# Designing a minibinder for a VOC domain-containing protein

The target is a VOC domain-containing protein.

Target sequence: METQPPMGGLTPHLTIIDGRAAEAIDFYGRAFGATVQNRVPGQDGKRLLHAHLTVNNAALMLNDDFPEYRGGNPEGAPAGVTLHLEVDDADTWFERAVAAGAEVAMPIGDQFWGARYGQVRDPFGYRWSIGGPLKK

Starting binder: QSILDLARRELEEMRRRADPDSEQDQKQVELFEYALKVAEDQRENQGASDYELRLFFKSVFKIIRQ

Predicted structure:
Amino acid sequence: METQPPMGGLTPHLTIIDGRAAEAIDFYGRAFGATVQNRVPGQDGKRLLHAHLTVNNAALMLNDDFPEYRGGNPEGAPAGVTLHLEVDDADTWFERAVAAGAEVAMPIGDQFWGARYGQVRDPFGYRWSIGGPLKK
Amino acid sequence: QSILDLARRELEEMRRRADPDSEQDQKQVELFEYALKVAEDQRENQGASDYELRLFFKSVFKIIRQ
């Protein structure tokens, strides 16, 4: 059966600070094969009010920070979240993310629970964990 | 009821509630006016579904309330 967008699944909704949302879309495309379903620029023609991506068959939403609509207080860098990707070939996904510009947070390796696993920090401050089956 | 009909009603309510002396209220109304114009264009010119437009309005809401 073909996969459909989940009804009631969990969709991360990221704020990208410093006006870098368009750059983030490009990065997620190169790092994770993300495809763009919709994007809406703001009135300044540079920041994005909205982006809807598909990553690993799941929805990811993101937008730029617009402090001017909230009294001028900018968002801080992201903290306290790790976005996990469960994939068929964790090494390929990990290497691709690093080649796209992610920083290694935990080198990919075999873990005691029987998985290949590693972590990266993307250029926008979000942490990602990447896991999959052990290699033969 | 389409998401565009609902958004038009929401804009009317936002205008009614907005304090004319609040710069923040006025900017939020301006943003929602722009957002509605874009959503109408996406429906008319790109065939955007109610599902996709609801996601867009969620981002607009997040920006205002964050």

All structures and binding changes here are computational predictions, not observations.

## Step 1: Ile28, Ile55, Asp59

What happens with isoleucine in place of both Gln28 and Leu55, and aspartate in place of Ser59?

The modelled interaction gets weaker, so the starting binder remains the running best. On helix 2, Ile28 cannot make glutamine's hydrogen bond to the backbone of target Tyr69, a possible cause. On helix 3, Ile55 still rests against target His52 and Met61, and Asp59 keeps the bonds to target His13 and His50, though burying its charge could be costly.

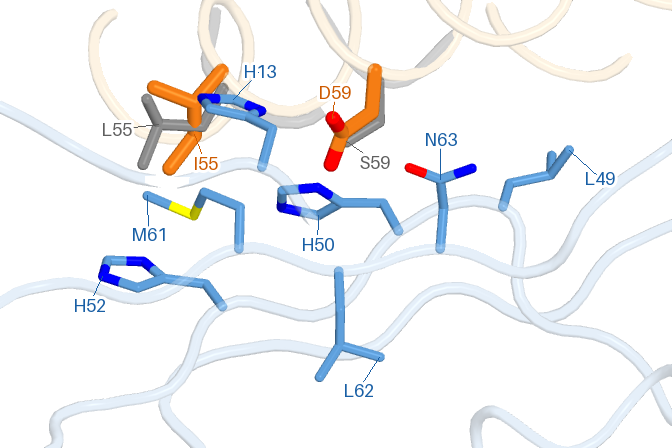
Aspartate in place of Ser59 and isoleucine in place of Leu55 near target His13, His50 and His52, with old side chains gray, new ones orange and target residues blue. Dashes in these pictures mark polar contacts in a single prediction; only those that persist from model to model count as bonds in the text.

## Step 2: Lys30, Ala31, Leu42

How does helix 2 fare with lysine in place of Glu30, alanine in place of Leu31 and leucine in place of Gln42?

These replacements are expected to reduce affinity and are dropped. Leu31 touches both Leu49 and Tyr69 of the target, while the shorter alanine reaches only Tyr69. Leu42 loses the hydrogen bond to target Asn38. Position 30 contributes little contact either way.

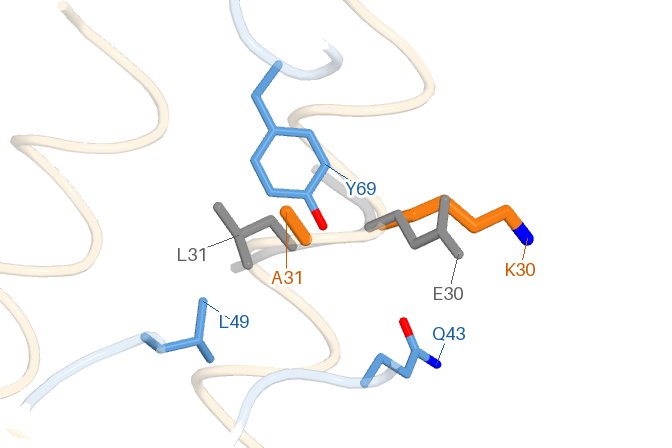
Alanine in place of Leu31 and lysine in place of Glu30, with target Gln43, Leu49 and Tyr69.

## Step 3: Met42, Ala59, Trp66

What follows from methionine in place of Gln42, alanine in place of Ser59 and tryptophan in place of the terminal Gln66?

The modelled interaction weakens, and the running best stands. Without a hydroxyl, Ala59 cannot bond to target His13 and His50. Met42 trades the bond to target Asn38 for contact with Val40, and Trp66 loses a backbone bond to target Arg70. Added nonpolar surface apparently fails to repay these losses.

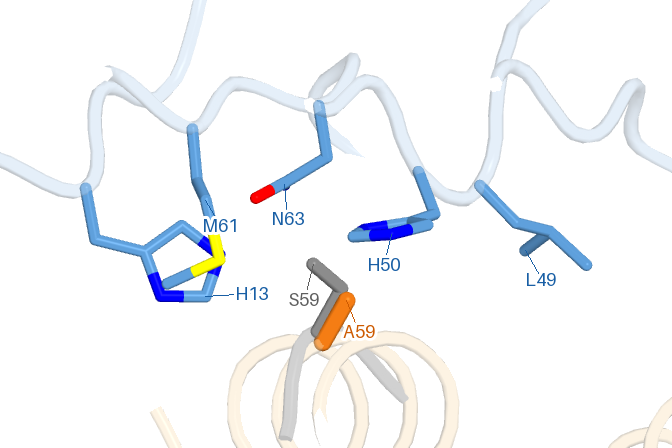
Alanine in place of Ser59, near target His13 and His50.

## Step 4: Ser24, Phe34, Phe52

What about serine in place of Gln24, phenylalanine in place of Tyr34 and phenylalanine in place of Glu52?

Expected affinity falls, so none is kept. Phe34 retains helix 2's contacts with target Gly42, Gln43 and Leu49 but, lacking the hydroxyl, loses the bond to the Pro41 backbone. On helix 3, Phe52 touches target His52 without glutamate's hydrogen bond. Ser24 only grazes target Arg70 and Gly71, which glutamine engages. The costs cannot be separated.

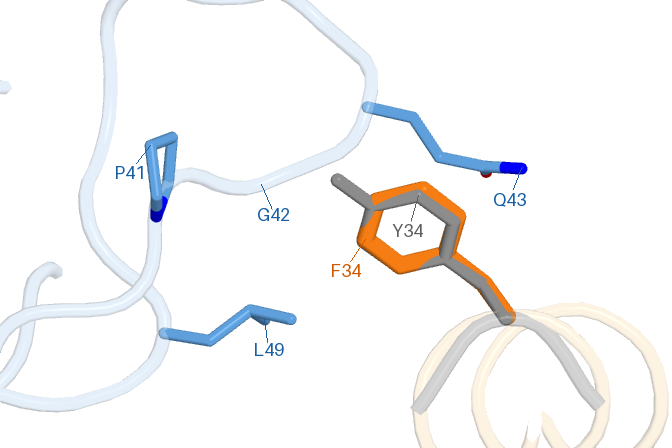
Phenylalanine in place of Tyr34, beside target Pro41, Gly42, Gln43 and Leu49.

## Step 5: Glu5, Thr24, Leu66

What is the effect of glutamate in place of Asp5, threonine in place of Gln24 and leucine in place of Gln66?

Predicted affinity is essentially unchanged, and the running best stays. Position 5 lies on helix 1, off the interface. Thr24 and Leu66 give up hydrogen bonds to target Gly71 and Arg70, suggesting these are dispensable, although new contacts from binder Tyr51 and Arg65 may compensate.

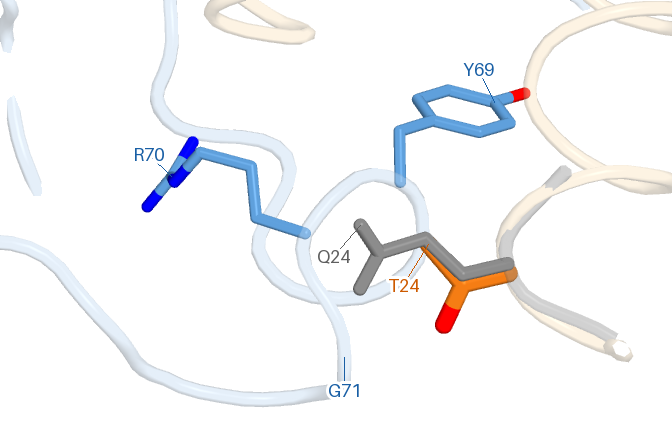
Threonine in place of Gln24, near target Tyr69, Arg70 and Gly71.

## Step 6: Tyr24, Trp31, Tyr63

How does the binder respond to tyrosine in place of Gln24, tryptophan in place of Leu31 and tyrosine in place of Ile63?

The modelled interaction gets much weaker, and the set is discarded. Ile63, on helix 3, nestles among target Leu49, Asn63, Phe66 and Tyr69; tyrosine leaves them for Thr15 and Arg70. Trp31 adds contact with target Phe66, while Tyr24 has no stable partner. Binder Gln28 and Tyr34 each lose an original hydrogen bond, suggesting that the bulky rings shift the fit.

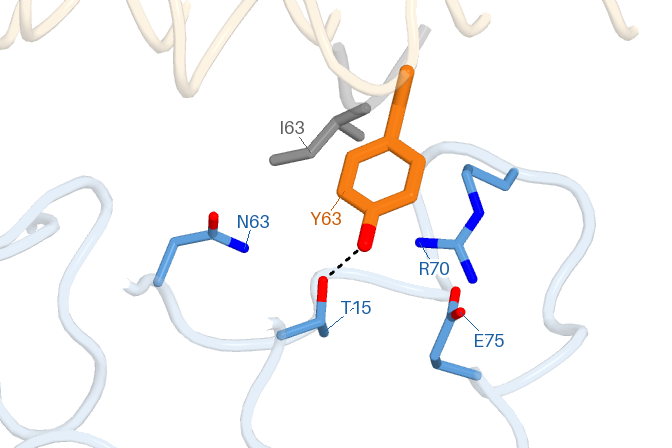
Tyrosine in place of Ile63 near target Thr15, Asn63 and Arg70, with the old binder overlaid on the new pose.

## Step 7: Ser30, Arg55, Thr59

What comes of serine in place of Glu30, arginine in place of Leu55 and threonine in place of Ser59?

The modelled interaction holds steady, leaving the running best as it is. Threonine preserves the hydroxyl and its bonds to target His13 and His50. Arg55 lies against target His52 and Met61 as leucine does, probably using its hydrocarbon stem. Ser30, like glutamate, merely brushes target Gln43.

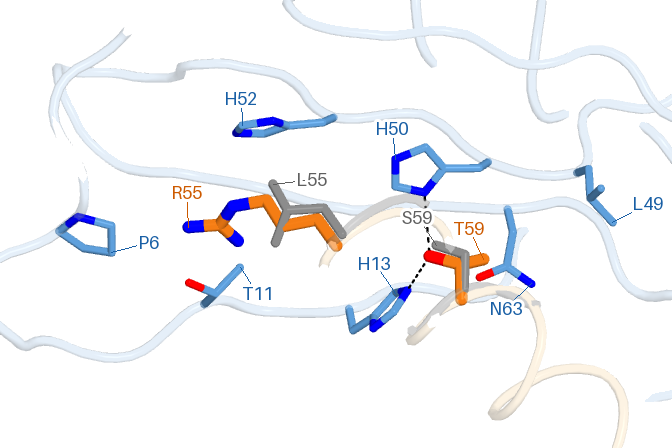
Threonine in place of Ser59 and arginine in place of Leu55, near target His13, His50 and His52.

## Step 8: Glu28, Glu42, Tyr56

What changes with glutamate in place of both Gln28 and Gln42, and tyrosine in place of Phe56?

The set is expected to reduce affinity and is not adopted. Glutamate lacks glutamine's hydrogen-donating amide, which may explain the lost bonds to target Tyr69 and Asn38. On helix 3, Tyr56 keeps phenylalanine's contacts with target Val40, Leu49 and His50 but brings a hydroxyl to a largely nonpolar patch.

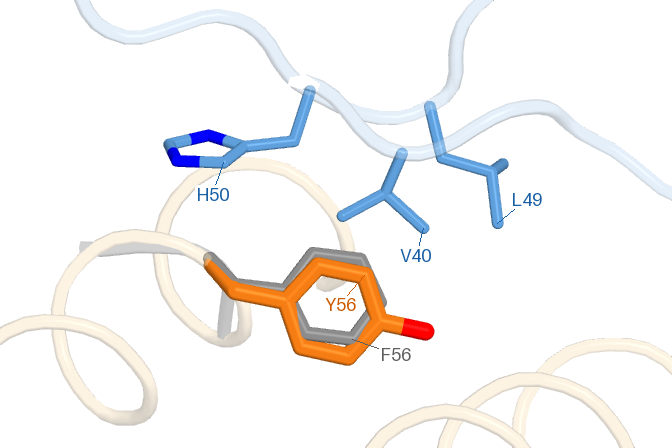
Tyrosine in place of Phe56, against target Val40, Leu49 and His50.

## Step 9: Lys31, Tyr56, Thr59

What happens with lysine in place of Leu31, tyrosine in place of Phe56 and threonine in place of Ser59?

Expected affinity drops sharply, and the running best remains. Lys31 loses target Leu49 and puts a charge where leucine offers nonpolar surface. Thr59 keeps its histidine bonds and is tolerated in step 7, so suspicion falls on Lys31 and perhaps Tyr56, despite that ring's unchanged contacts.

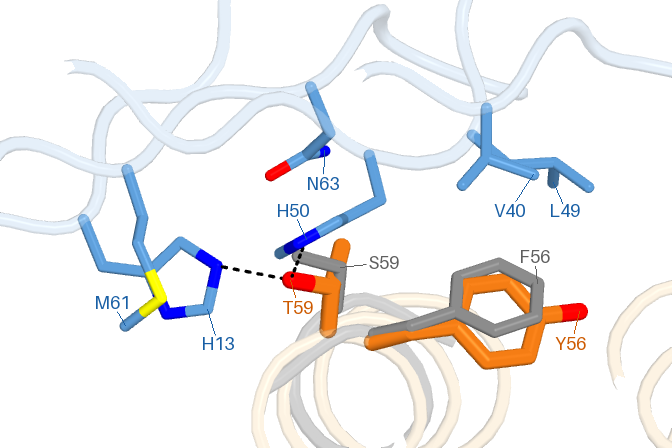
Threonine in place of Ser59 and tyrosine in place of Phe56, near target His13, Val40, Leu49 and His50.

## Step 10: Pro52, Arg62, Glu64

How does helix 3 fare with proline in place of Glu52, arginine in place of Lys62 and glutamate in place of Ile64?

The modelled interaction becomes far weaker, so all three are dropped. Pro52 loses the hydrogen bond to target His52 and may distort the helix. Arg62 preserves lysine's bonds to target Thr15 and Asn63 and adds one to the His13 backbone. Position 64 remains peripheral.

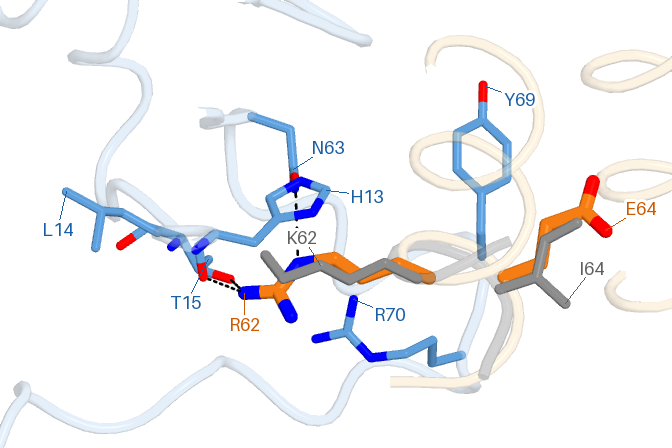
Arginine in place of Lys62 and glutamate in place of Ile64, near target His13, Thr15, Asn63 and Tyr69.

## Step 11: Thr24, Met64, Gly65

What follows from threonine in place of Gln24, methionine in place of Ile64 and glycine in place of Arg65?

This combination is expected to enhance affinity and becomes the running best. The contacts do not explain why: all three new residues only skim the target's loop around Arg70, and binder positions 24 and 66 lose hydrogen bonds. Removing Arg65 from the binder's tail might ease repulsion from target Arg70, but no step isolates it.

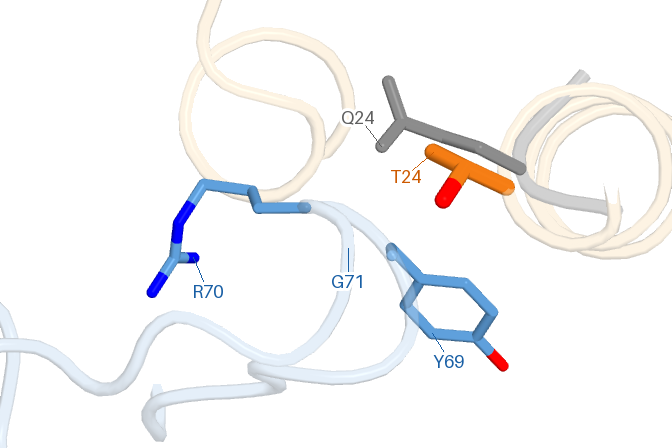
Threonine in place of Gln24, beside target Tyr69, Arg70 and Gly71.

## Step 12: Asp30, Ala38, Lys48

What about aspartate in place of Glu30, alanine in place of Val38 and lysine in place of Ala48?

The modelled interaction gets stronger, and all three join the running best. From the loop before helix 3, Lys48 reaches a target strand that alanine does not, bonding to the Gln37 backbone and lying against Asn38. Ala38, on helix 2, largely gives up target Val40, while binder Tyr34 gains a bond to the target's Gly42 backbone. Asp30 has no stable partner. The new bonds plausibly contribute, though no single replacement can be credited.

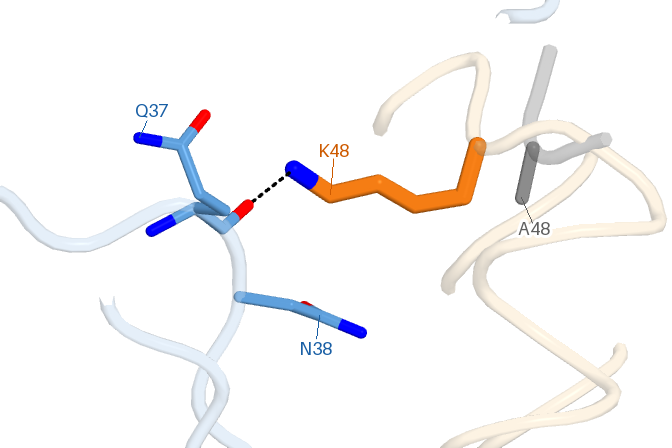
Lysine in place of Ala48, with target Gln37 and Asn38.

## Step 13: Gly7, Thr22, Trp51

What is the effect of glycine in place of Ala7, threonine in place of Ser22 and tryptophan in place of Tyr51?

Predicted affinity hardly moves, so the step 12 design stays. On helix 3, Tyr51 rests on target Pro5 and Pro6, a common ring-on-proline pairing; tryptophan keeps only Pro5. Positions 7 (helix 1) and 22 (a loop) lie off the interface.

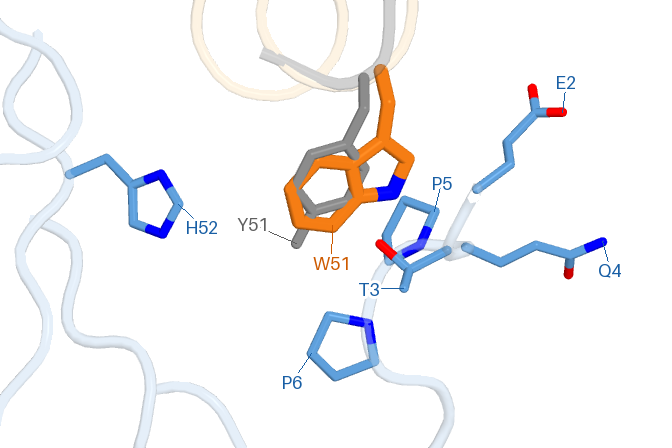
Tryptophan in place of Tyr51, near target Pro5 and Pro6.

## Step 14: Ile33, Ser41, Trp51

What comes of isoleucine in place of Glu33, serine in place of Asp41 and tryptophan in place of Tyr51?

The modelled interaction is about as strong as before, and nothing is adopted. Neither helix 2 position engages the target, before or after, and Trp51 again rests on target Pro5.

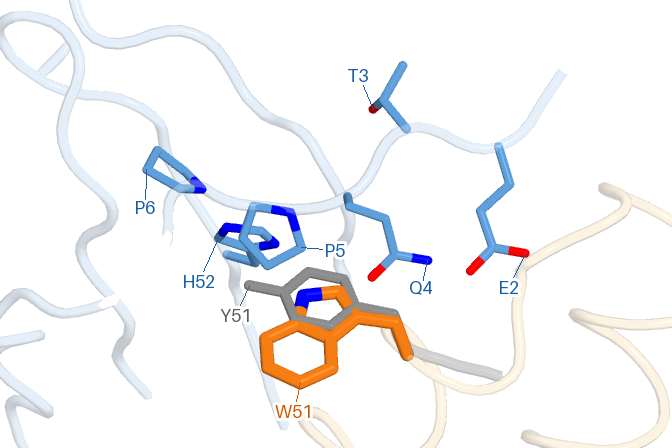
Tryptophan in place of Tyr51, beside target residues Glu2 to Pro6.

## Step 15: Lys10, Ile33, Trp51

What happens with lysine in place of Glu10, isoleucine in place of Glu33 and tryptophan in place of Tyr51?

Expected affinity stays level, and the running best stands. The charge reversal on helix 1 has no target partner, nor does Ile33. Trp51 keeps its contact with target Pro5.

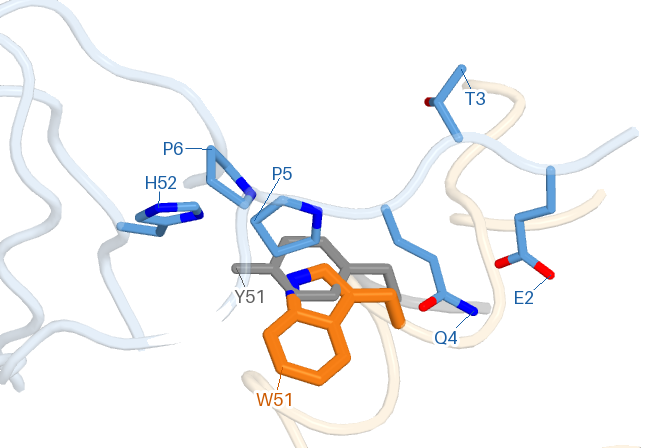
Tryptophan in place of Tyr51, with target Pro5, Pro6 and His52.

## Step 16: Ile4, Ser41, Trp51

And with isoleucine in place of Leu4, serine in place of Asp41 and tryptophan in place of Tyr51?

No real change in affinity is predicted, so none is kept. Ile4, on helix 1, and Ser41 stay clear of the target. Trp51 now covers both target prolines, suggesting that either aromatic ring serves.

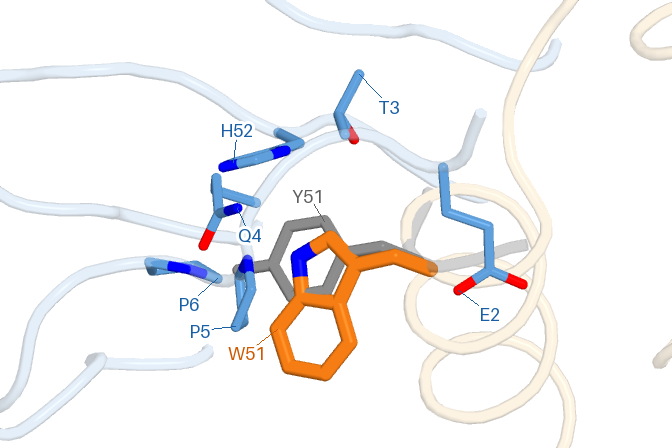
Tryptophan in place of Tyr51, against target Pro5 and Pro6.

## Step 17: Phe52, Phe58, Pro62

How does the binder respond to phenylalanine in place of both Glu52 and Lys58, and proline in place of Lys62?

The modelled interaction weakens greatly, and the set is discarded. Pro62 forfeits lysine's bonds to target Thr15 and Asn63 and probably disrupts helix 3. Phe52 again loses the bond to target His52, while position 58 only grazes target His13 with either side chain.

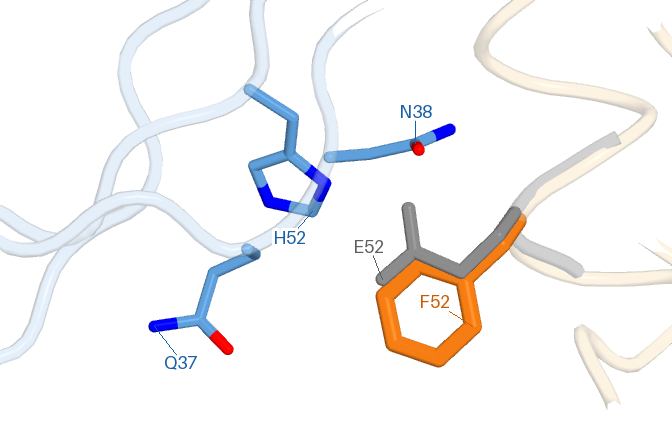
Phenylalanine in place of Glu52, near target Gln37, Asn38 and His52.

## Step 18: Ser34, Val42, Met51

What changes with serine in place of Tyr34, valine in place of Gln42 and methionine in place of Tyr51?

These are expected to reduce affinity and are not carried forward. Serine has a hydroxyl but lacks tyrosine's reach, losing the bonds to target Pro41 and Gly42 and the contact with Leu49. Val42 loses target Asn38, and Met51 leaves the target's prolines.

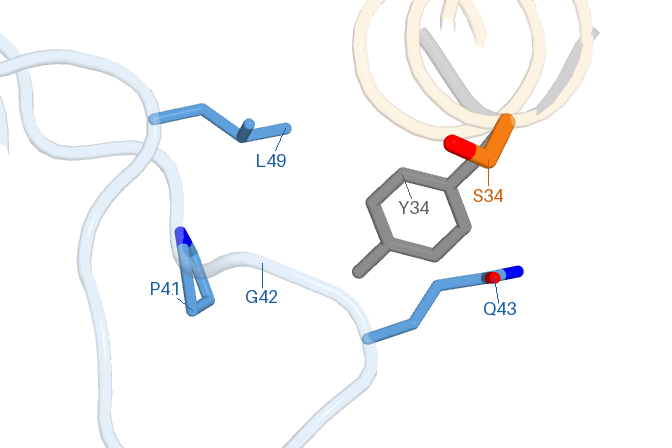
Serine in place of Tyr34, near target Pro41, Gly42, Gln43 and Leu49.

## Step 19: Glu27, Asp48, Lys64

What follows from glutamate in place of Lys27, aspartate in place of Lys48 and lysine in place of Met64?

Predicted affinity falls steeply, and the running best is retained. On helix 2, Glu27 mostly loses lysine's contact with target Tyr69 and may be repelled by target Glu68. Asp48 bonds to target Asn38 but loses the Gln37 backbone. Lys64, like methionine, only skims the target.

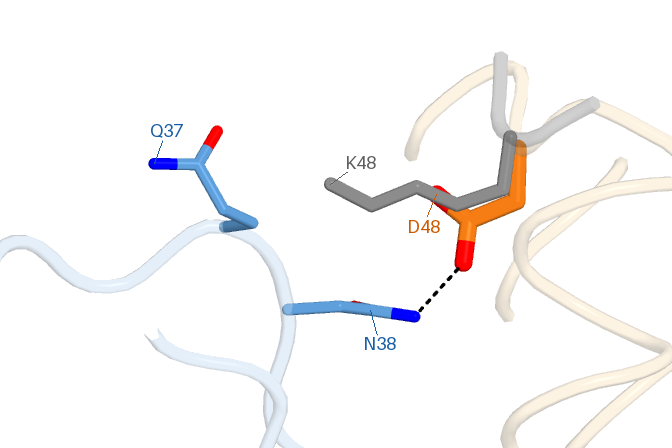
Aspartate in place of Lys48, with target Gln37 and Asn38.

## What this target wants from a binder

The best design overall comes from step 12 and carries Thr24, Asp30, Ala38, Lys48, Met64 and Gly65. Its interface is confidently modelled, and its predicted affinity exceeds the starting binder's.

Final binder: QSILDLARRELEEMRRRADPDSETDQKQVDLFEYALKAAEDQRENQGKSDYELRLFFKSVFKIMGQ

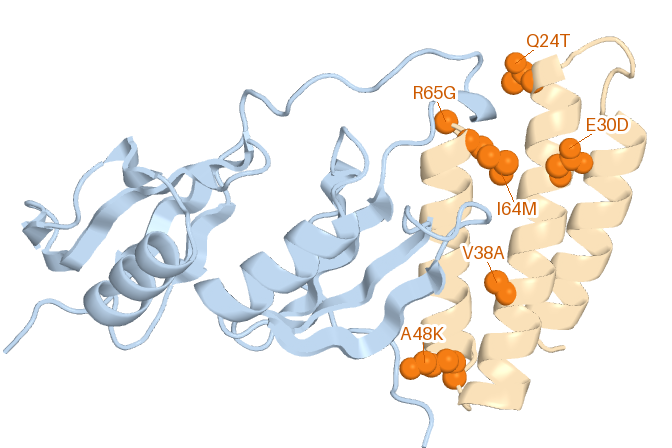
The final complex, with the target pale blue, the binder pale orange and side chains that differ from the start as orange spheres.

Because replacements come in threes, preferences at single positions are inferences. The predictions favor a nonpolar core of binder Leu31, Phe56 and Ile63 around target Leu49, with binder Lys27 against target Tyr69. They favor tyrosine at binder position 34 for both its ring and its hydroxyl, and an aromatic ring at 51 for the target's prolines.

Hydrogen bonds surround this core. The predictions favor glutamines at binder positions 28 and 42 for target Tyr69 and Asn38, lysine at 48 for the target's Gln37 backbone, and glutamate at 52 for target His52. Serine or threonine at 59 suits target His13 and His50, and lysine at 62 reaches target Thr15 and Asn63. Binder position 55 accepts leucine or arginine, and the tested positions on helix 1 appear tolerant.

The predictions argue against shrinking, enlarging or charging the core residues, removing the hydrogen-bonding groups just named, putting proline in helix 3, and making binder positions 27 and 48 acidic.